# Mutating a minibinder against (R)-mandelonitrile lyase

The target is (R)-mandelonitrile lyase from *Streptomyces lydicus*.

Target sequence: MELLPKTPTTRGPAGLFTGDVWFDQVYAVQGPSRARLNVVRCSPCARTAWHTHTVGQTLHVTEGIGLVQSRGGELIVMRPGDTVHTPPGEWRWHGAAPDHFMTHLALWEGSAPDRGPETQWGEHVTDGEYRAHLPAHGYNLSGCTTPADLGQGLPLGQEIADGDVDLRVAGISCQPRWSAAAARCRVEAWAPSCSLLVYGSPGDRAVRCW

Starting binder: MSENKKFSQDFEIPEERVDLLLEAARLFFEEKPEAMKTNPVGSVALLVEHIEESDESDPEKVAKEFLKNYDKLMNAV

The predicted pose of the binder on its target:
């Protein structure tokens, strides 16, 4: 028996989340157990991108008011003490209500090192998608409005559709900008084939297909 | 045969950090090839964010630190 050390709380990356999300990895896979347990805290309107867990996942709300929705399904409002189980392969998002913080436990299983991914991430949940079902639950749509879209992050990637075999990063290319101290870069990937990226501009850099 | 799917993302990075990104990405995908198969574009987006939050300039150290955090970030929820 051991008291596990606390690790610093992690800020959820903008690539996976909209708005302010923080999480603690409470228990990570330690063989022979494959259990994972996280504590996830969302500010009002903050949420995950669309995602799925290979072995499914269970959410348990401890504070505030949460929202969860499967692709093509109804919005579920979660309150402290509520438990929501999502079956393997089901795509969904979850986050905080417009007017409350939300804290939940996330319980699922990790993959063995030689298995595929435990989690696949899709596109961000747009403000339109987030708001679409809120009036049916009595929410005022003005609660998450800003002069710009609230918490729009960069897309993490695309859902891997049935029939896809393998993706390859074809390359990363960067072009200097004469009017700024930043380079404009692009990452590209194709399936089932890979090709060398060729750039014609002076100063361009590229990495060949891996 | 199906049409090839193409995935791409544009981003900006300080010009002096471009070589760091390219070499760190190469080292990361060599060590974690399954990331190439399942989420190559997203993995690069996370690496870019990692680089933006760090002042480290050694590609090997950047890739190693990102590898430590990759599974945690991908399994945040």
């Amino acid at each position: 028996m051991e008291l596990l050390p606390k690790t610093p709380t992690t800020r959820g990356p903008a690539g996976l989340f909209t708005g302010d999300v923080w999480f603690d990895q409470v228990y990570a896979v330690q063989g022979p157990s494959r259990a994972r347990l996280n504590v996830v805290r969302c500010s009002p309107c903050a949420r995950t991108a669309w995602h799925t867990h290979t072995v499914g996942q269970t959410l348990h709300v401890t504070e505030g008011i949460g929202l969860v929705q499967s692709r093509g399904g109804e919005l579920i409002v979660m309150r402290p003490g509520d438990t929501v189980h999502t079956p393997p392969g089901e795509w969904r998002w979850h986050g905080a209500a417009p007017d409350h913080f939300m804290t939940h436990l996330a319980l699922w299983e990790g993959s063995a090192p030689d298995r595929g991914p435990e989690t696949q991430w899709g596109e961000h949940v747009t403000d339109g998608e987030y708001r679409a079902h809120l009036p049916a639950h009595g929410y005022n749509l003005s609660g998450c409005t800003t002069p710009a879209d609230l918490g729009q992050g960069l897309p993490l990637g695309q859902e891997i559709a049935d029939g896809d075999v393998d993706l390859r990063v074809a390359g990363i290319s960067c072009q200097p900008r004469w009017s700024a101290a930043a380079a404009r870069c692009r990452v590209e990937a194709w399936a089932p084939s890979c090709s060398l990226l060729v750039y014609g501009s002076p100063g361009d850099r590229a990495v060949r297909c891996w | 045969m199906s049409e090839n799917k193409k995935f791409s993302q544009d981003f900006e990075i300080p010009e002096e950090r471009v070589d760091l990104l390219l070499e760190a990405a190469r080292l990361f995908f060599e060590e974690k090839p399954e990331a190439m198969k399942t989420n190559p574009v997203g993995s690069v987006a996370l690496l870019v964010e990692h680089i933006e939050e760090s002042d480290e300039s050694d590609p090997e150290k950047v890739a190693k630190e990102f590898l430590k955090n990759y599974d945690k970030l991908m399994n945040a929820v």

All structures and binding changes described here are computational predictions, not experimental observations.

## Step 1: I13M and V41A

With I13M and V41A, predicted binding holds steady, so the starting design remains the template. Binder residue 13 pairs with target A183 through its backbone, which methionine does too. The smaller A41 nearly loses touch with target V187, at no evident net cost.

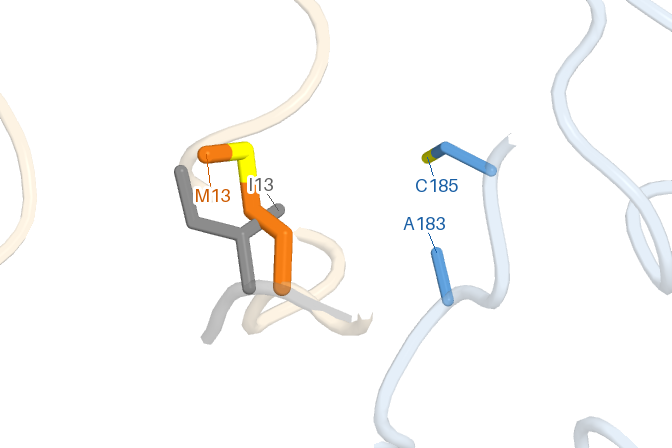
I13M beside target A183 and C185, with the old side chain gray, the new one orange and target residues blue. Throughout, dashed lines are the polar contacts of just the one model drawn; the text goes by what most predictions agree on, which may be fewer bonds.

## Step 2: F7Q and N39D

F7Q and N39D move predicted affinity up, and the variant becomes the template. Binder loop residue 7 gives up packing against target Q158 and L167, while residue 39 stays marginal. The binder shifts, bringing its N4 against target R71 and W91. That repositioning may explain the gain, but neither mutation can be credited alone.

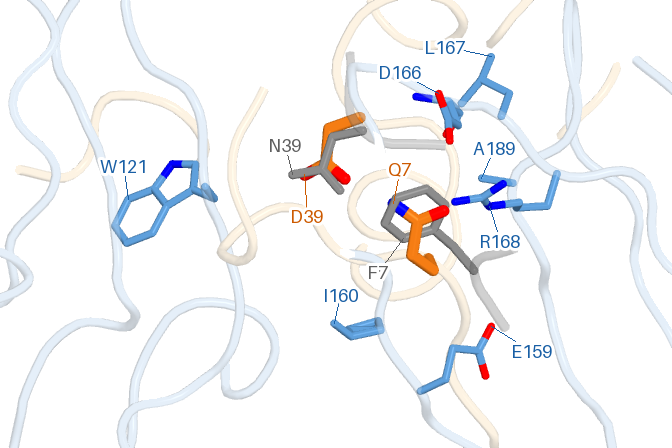
F7Q and N39D with target W121, L167 and A189.

## Step 3: E3F, L22I and L73R

Versus the template, this variant is predicted to be the weaker binder. Binder residue 3 has no stable contact either way, and I22 loses leucine's packing against target W210. In helix 4, R73 only grazes target P13, where leucine rested. Reduced nonpolar contact is a plausible cause.

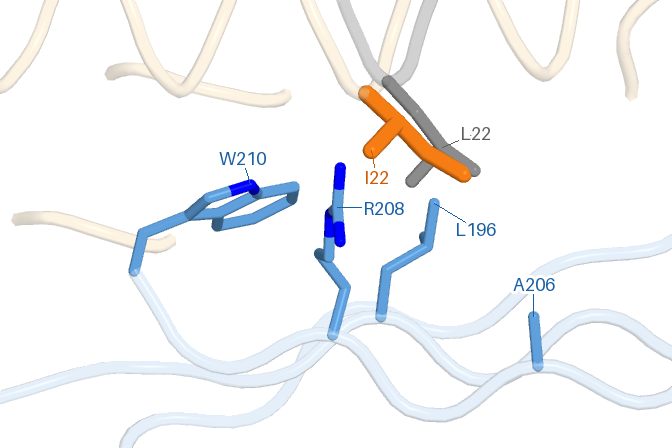
L22I among target L196, R208 and W210.

## Step 4: N4E, M36S and A76I

The expectation is that N4E, M36S and A76I weaken binding greatly. In the template, N4 hydrogen-bonds to target R71, M36 lies against target W210, and A76 nestles against target F17 and F23. The variant cannot be placed reliably, so crowding by the branched isoleucine is only one possibility.

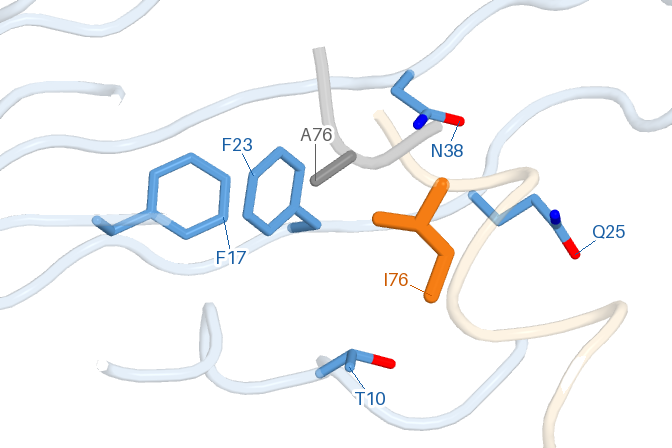
A76I with target F17, F23 and N38.

## Step 5: I13Y, V41L and A76Q

Incorporating I13Y, V41L and A76Q is predicted to reduce affinity sharply. Each enlarges a binder residue at the interface: I13 by target A183, V41 by target V187 to A189, and A76 by the two target phenylalanines. No dependable complex emerges to show which enlargement matters.

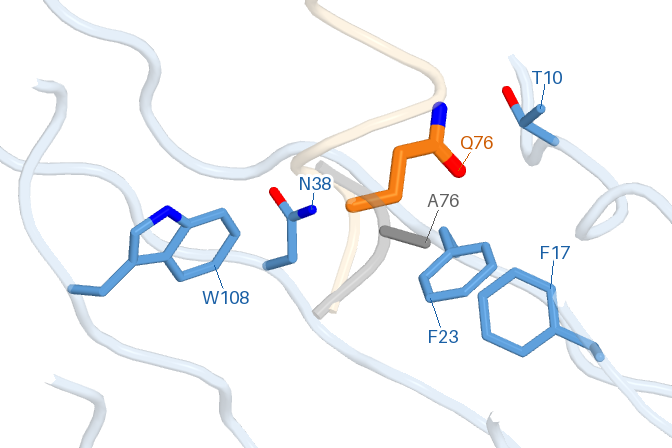
A76Q with target F17, F23 and W108.

## Step 6: K5E, D39N and G42K

With K5E, D39N and G42K, modelled binding rises, and all three are carried forward. Glycine at binder position 42, in helix 3, offers no side chain. Lysine reaches the backbone of target G15 and G122 with hydrogen bonds and lays its hydrocarbon stem against target L16.

The restored binder N39 bonds to the backbone of target W121, perhaps because its amide can donate a hydrogen bond and aspartate cannot. Binder E5 makes no lasting contact.

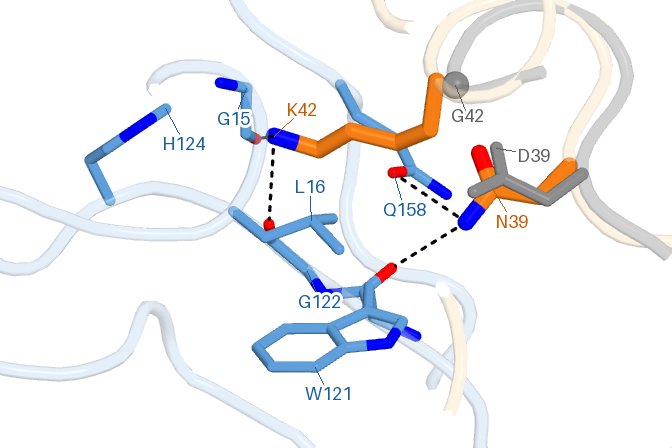
G42K and D39N near target G15, L16, W121 and G122.

## Step 7: E15D and V77H

E15D and V77H send predicted affinity far down. The binder's terminal V77 fills a pocket lined by target F17, V40, T48, H51, H94 and W121. Histidine hydrogen-bonds to target H51 and H53 but loses packing with the first three, and binder A76 loses its bond to target N38. Since binder D15 keeps its backbone pairing with target A181, poor pocket fit is the likelier cause.

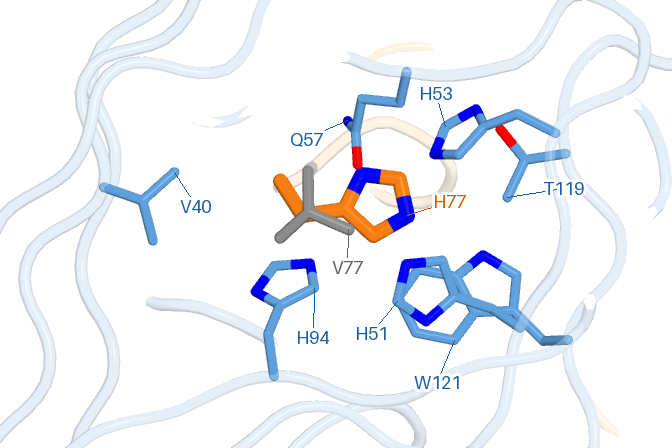
V77H among target V40, H51, H53, H94 and W121.

## Step 8: V44Y and A76W

Against the template, the V44Y and A76W variant is computed to be much weaker. Binder Y44 still meets target I172 and V187, and W76 adds target T10 and P13 to its neighbours. Elsewhere, binder S8 and F11 lose packing against target R186. The large rings may strain the fit despite touching more of the target.

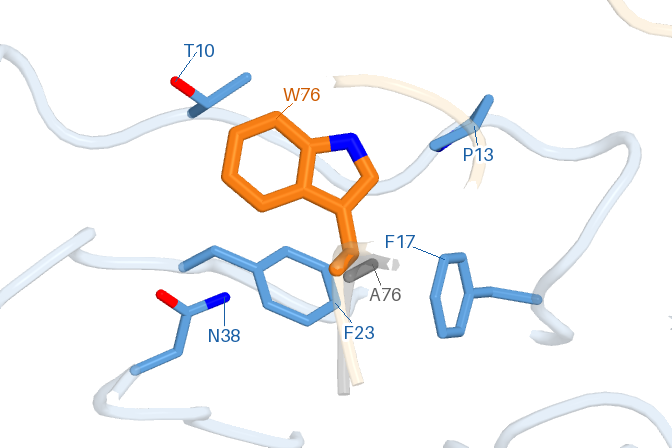
A76W with target T10, P13, F17 and F23.

## Step 9: M74I

The prediction is that M74I strengthens binding, and it joins the template. At the end of binder helix 4, isoleucine keeps methionine's contacts with target W121 and adds packing against target P117. Binder Q7 and N39 gain hydrogen bonds to the backbone of target W121 and T119, respectively, and binder D71 forms a salt bridge with target R36.

As the only mutation, M74I earns the credit. Its compact, branched shape may seat this target segment better.

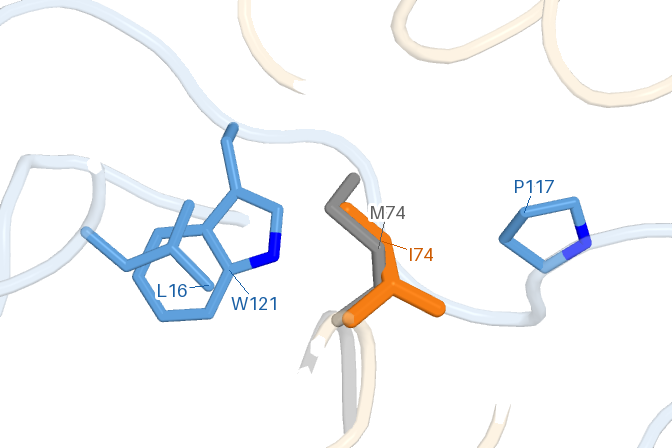
M74I beside target L16, P117 and W121.

## Step 10: N39K, D71Y and N75R

Introducing N39K, D71Y and N75R is expected to cut affinity severely. Binder K39 loses the bonds to target T119 and W121, and Y71 loses the salt bridge to target R36. Binder R75 pairs with target E118 but also brings positive charge close to R36. The binder shifts, probably because this polar network is disrupted.

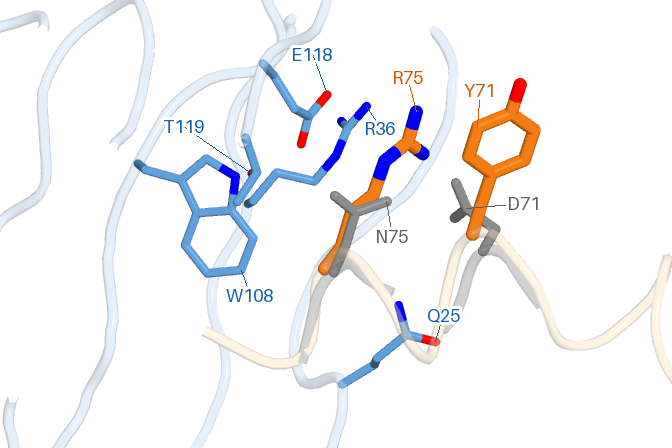
N75R and D71Y near target R36, E118 and T119.

## Step 11: K6R and I74F

With K6R and I74F, modelled binding drops. Binder R6 touches target W190 just as lysine does. F74 trades target P117 for T119, the pose moves, and binder N39 loses its bond to T119. The aromatic ring seems to suit this spot less well than isoleucine.

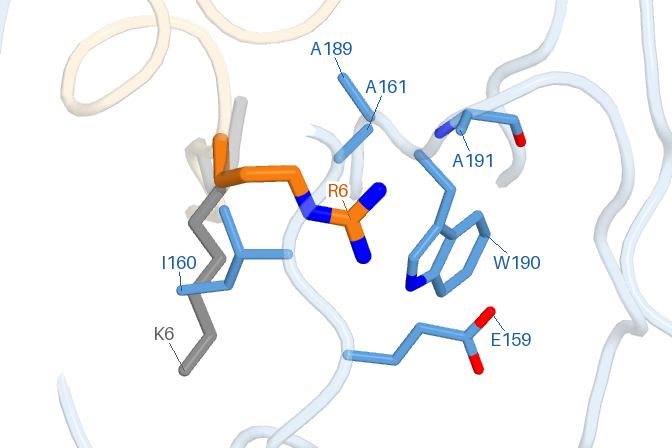
K6R near target A189, W190 and A191.

## Step 12: D10R and F11I

Predicted affinity is flat for D10R and F11I, so the template stays. In the binder's strand, R10 loses the salt bridge to target R186 and meets target L154 instead, while I11 loses both packing and backbone pairing with target C185. The pose shifts, and the contacts do not explain why these losses cost so little.

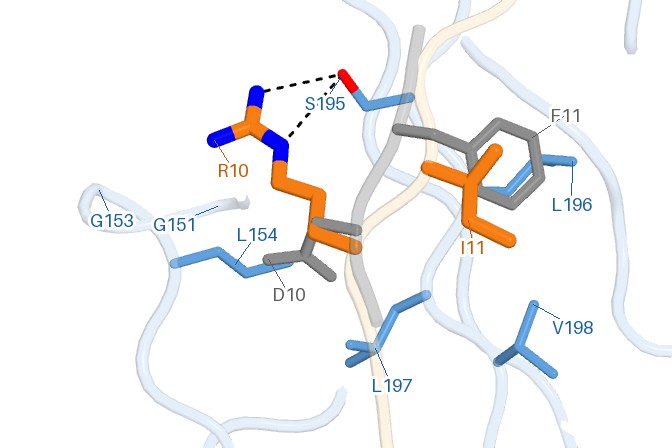
D10R and F11I near target L154 and L196, with the old binder laid onto the new pose.

## Step 13: E12D

The E12D variant is predicted to bind about as well as the template and is not kept. The shorter acid in the binder's strand forms salt bridges with target R177 and R184. Such pairs must compete with water, which may explain the lack of benefit.

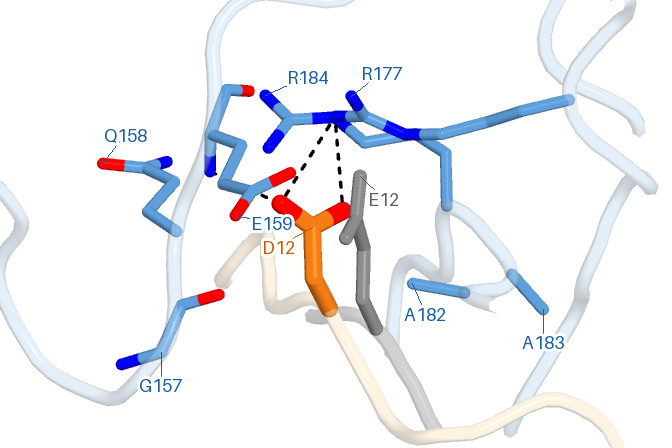
E12D with target R177 and R184.

## Step 14: E3V and M36V

The expectation is that E3V and M36V leave binding unchanged, and neither is retained. Binder residue 3 still has no lasting contact. In helix 2, valine only brushes target W210, suggesting that methionine's packing there contributes little.

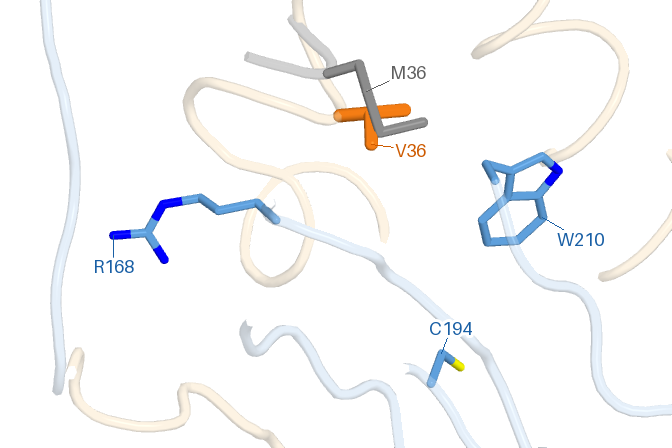
M36V near target R168, C194 and W210.

## Step 15: E16D, L46W and I74H

Incorporating E16D, L46W and I74H is predicted to reduce affinity greatly. In the template, E16 is peripheral, L46 covers target P13 and L16, and I74 rests against target P117 and W121. Extra bulk at 46 or polarity at 74 could spoil these nonpolar contacts, but there is no trustworthy structure to check.

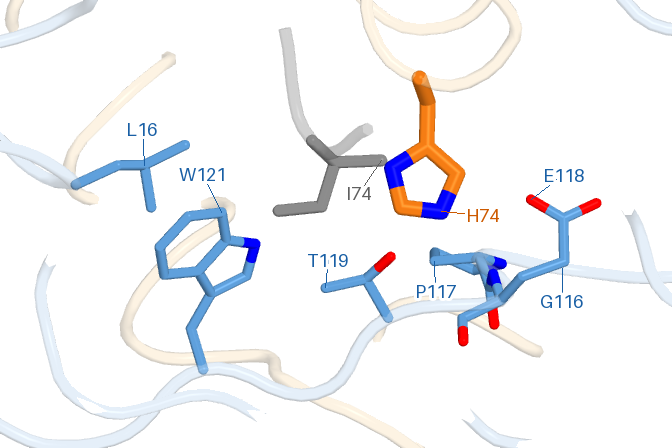
I74H near target P117 and W121, with the variant laid onto the earlier design's pose.

## Step 16: S57D, K68E and I74M

With S57D, K68E and I74M, computed binding falls. Binder residues 57 and 68 make no stable target contact before or after. Returning to M74 removes the packing against target P117, and the polar contacts that binder Q7, N39 and D71 gained in step 9 disappear too. This mirror image points to position 74.

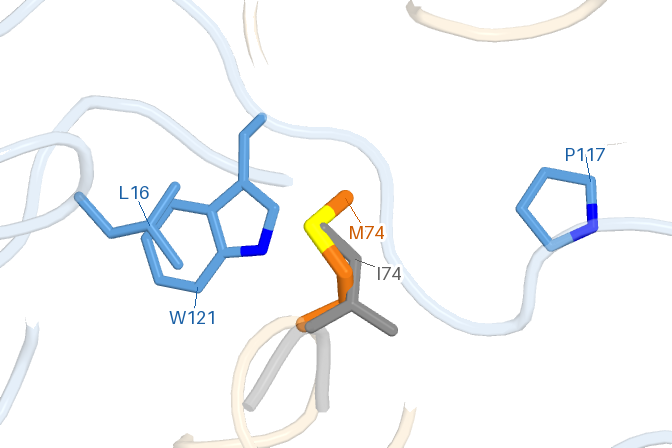
I74M beside target L16, P117 and W121.

## Step 17: E3S, Q7Y and V18M

Predicted affinity stays level for E3S, Q7Y and V18M, leaving the template in place. Binder Y7 exchanges a hydrogen bond to target W121 for packing against target G122 and E123, possibly an even trade. Binder S3 and M18 make little or no contact.

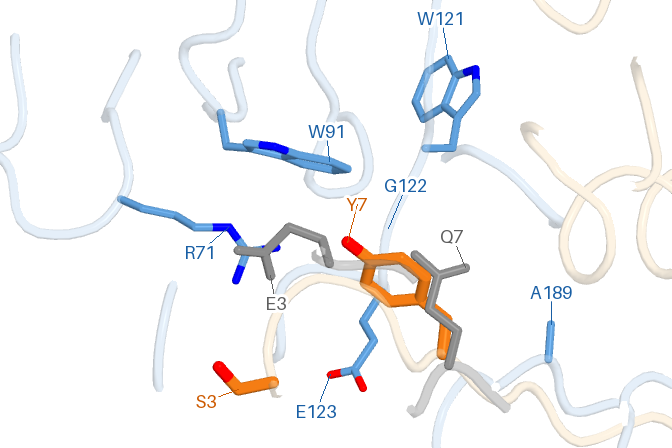
Q7Y and E3S with target W121, G122 and E123.

## Step 18: E3T, K6A and Q7R

Versus the template, this variant is predicted to be the stronger binder, and it is adopted. Binder A6 leaves target W190 and pairs backbone to backbone with target W121. The backbone of binder R7 bonds to target E123 while holding on to target A189. Binder N4 regains target R71 and W91, though T3 remains free. The gain plausibly comes from how the whole loop settles.

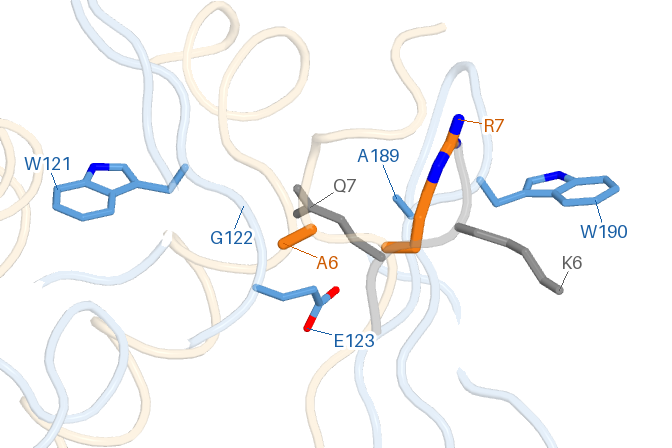
Q7R and K6A with target W121, E123, A189 and W190.

## The resulting design

The best design comes from step 18 and is predicted to bind far better than the start. It carries E3T, K5E, K6A, F7R, G42K and M74I, with N39 restored.

Final binder: MSTNEARSQDFEIPEERVDLLLEAARLFFEEKPEAMKTNPVKSVALLVEHIEESDESDPEKVAKEFLKNYDKLINAV

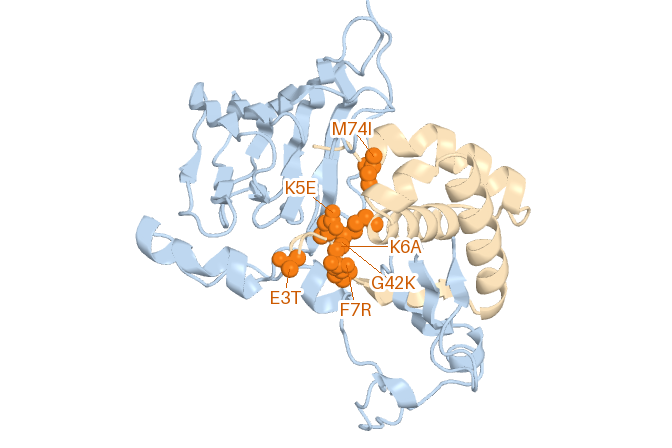
The final complex, with the target pale blue, the binder pale orange and side chains that differ from the start as orange spheres.

## What this target wants

The predictions favor a compact binder C-terminus: isoleucine at 74 against target W121, alanine at 76 against target F17 and F23, and valine at 77 in the pocket by target V40 and H94. Nearby, they favor neutral amides at binder positions 39 and 75 to bond with target T119, and an acid at 71 facing target R36.

They also favor a long hydrogen-bond donor at binder position 42, reaching target G15, and leucine at 46 over target P13 and L16. Backbone pairing holds binder residues 7 to 15 along target A181 to A189, and a small residue at 6 with arginine at 7 accompanies added bonds to target W121 and E123.

The predictions argue against enlarging binder residues 76 or 77, placing methionine or a ring at 74, and putting positive charge near target R36. Most of these preferences are inferred from combined mutations; only isoleucine over methionine at 74 is isolated.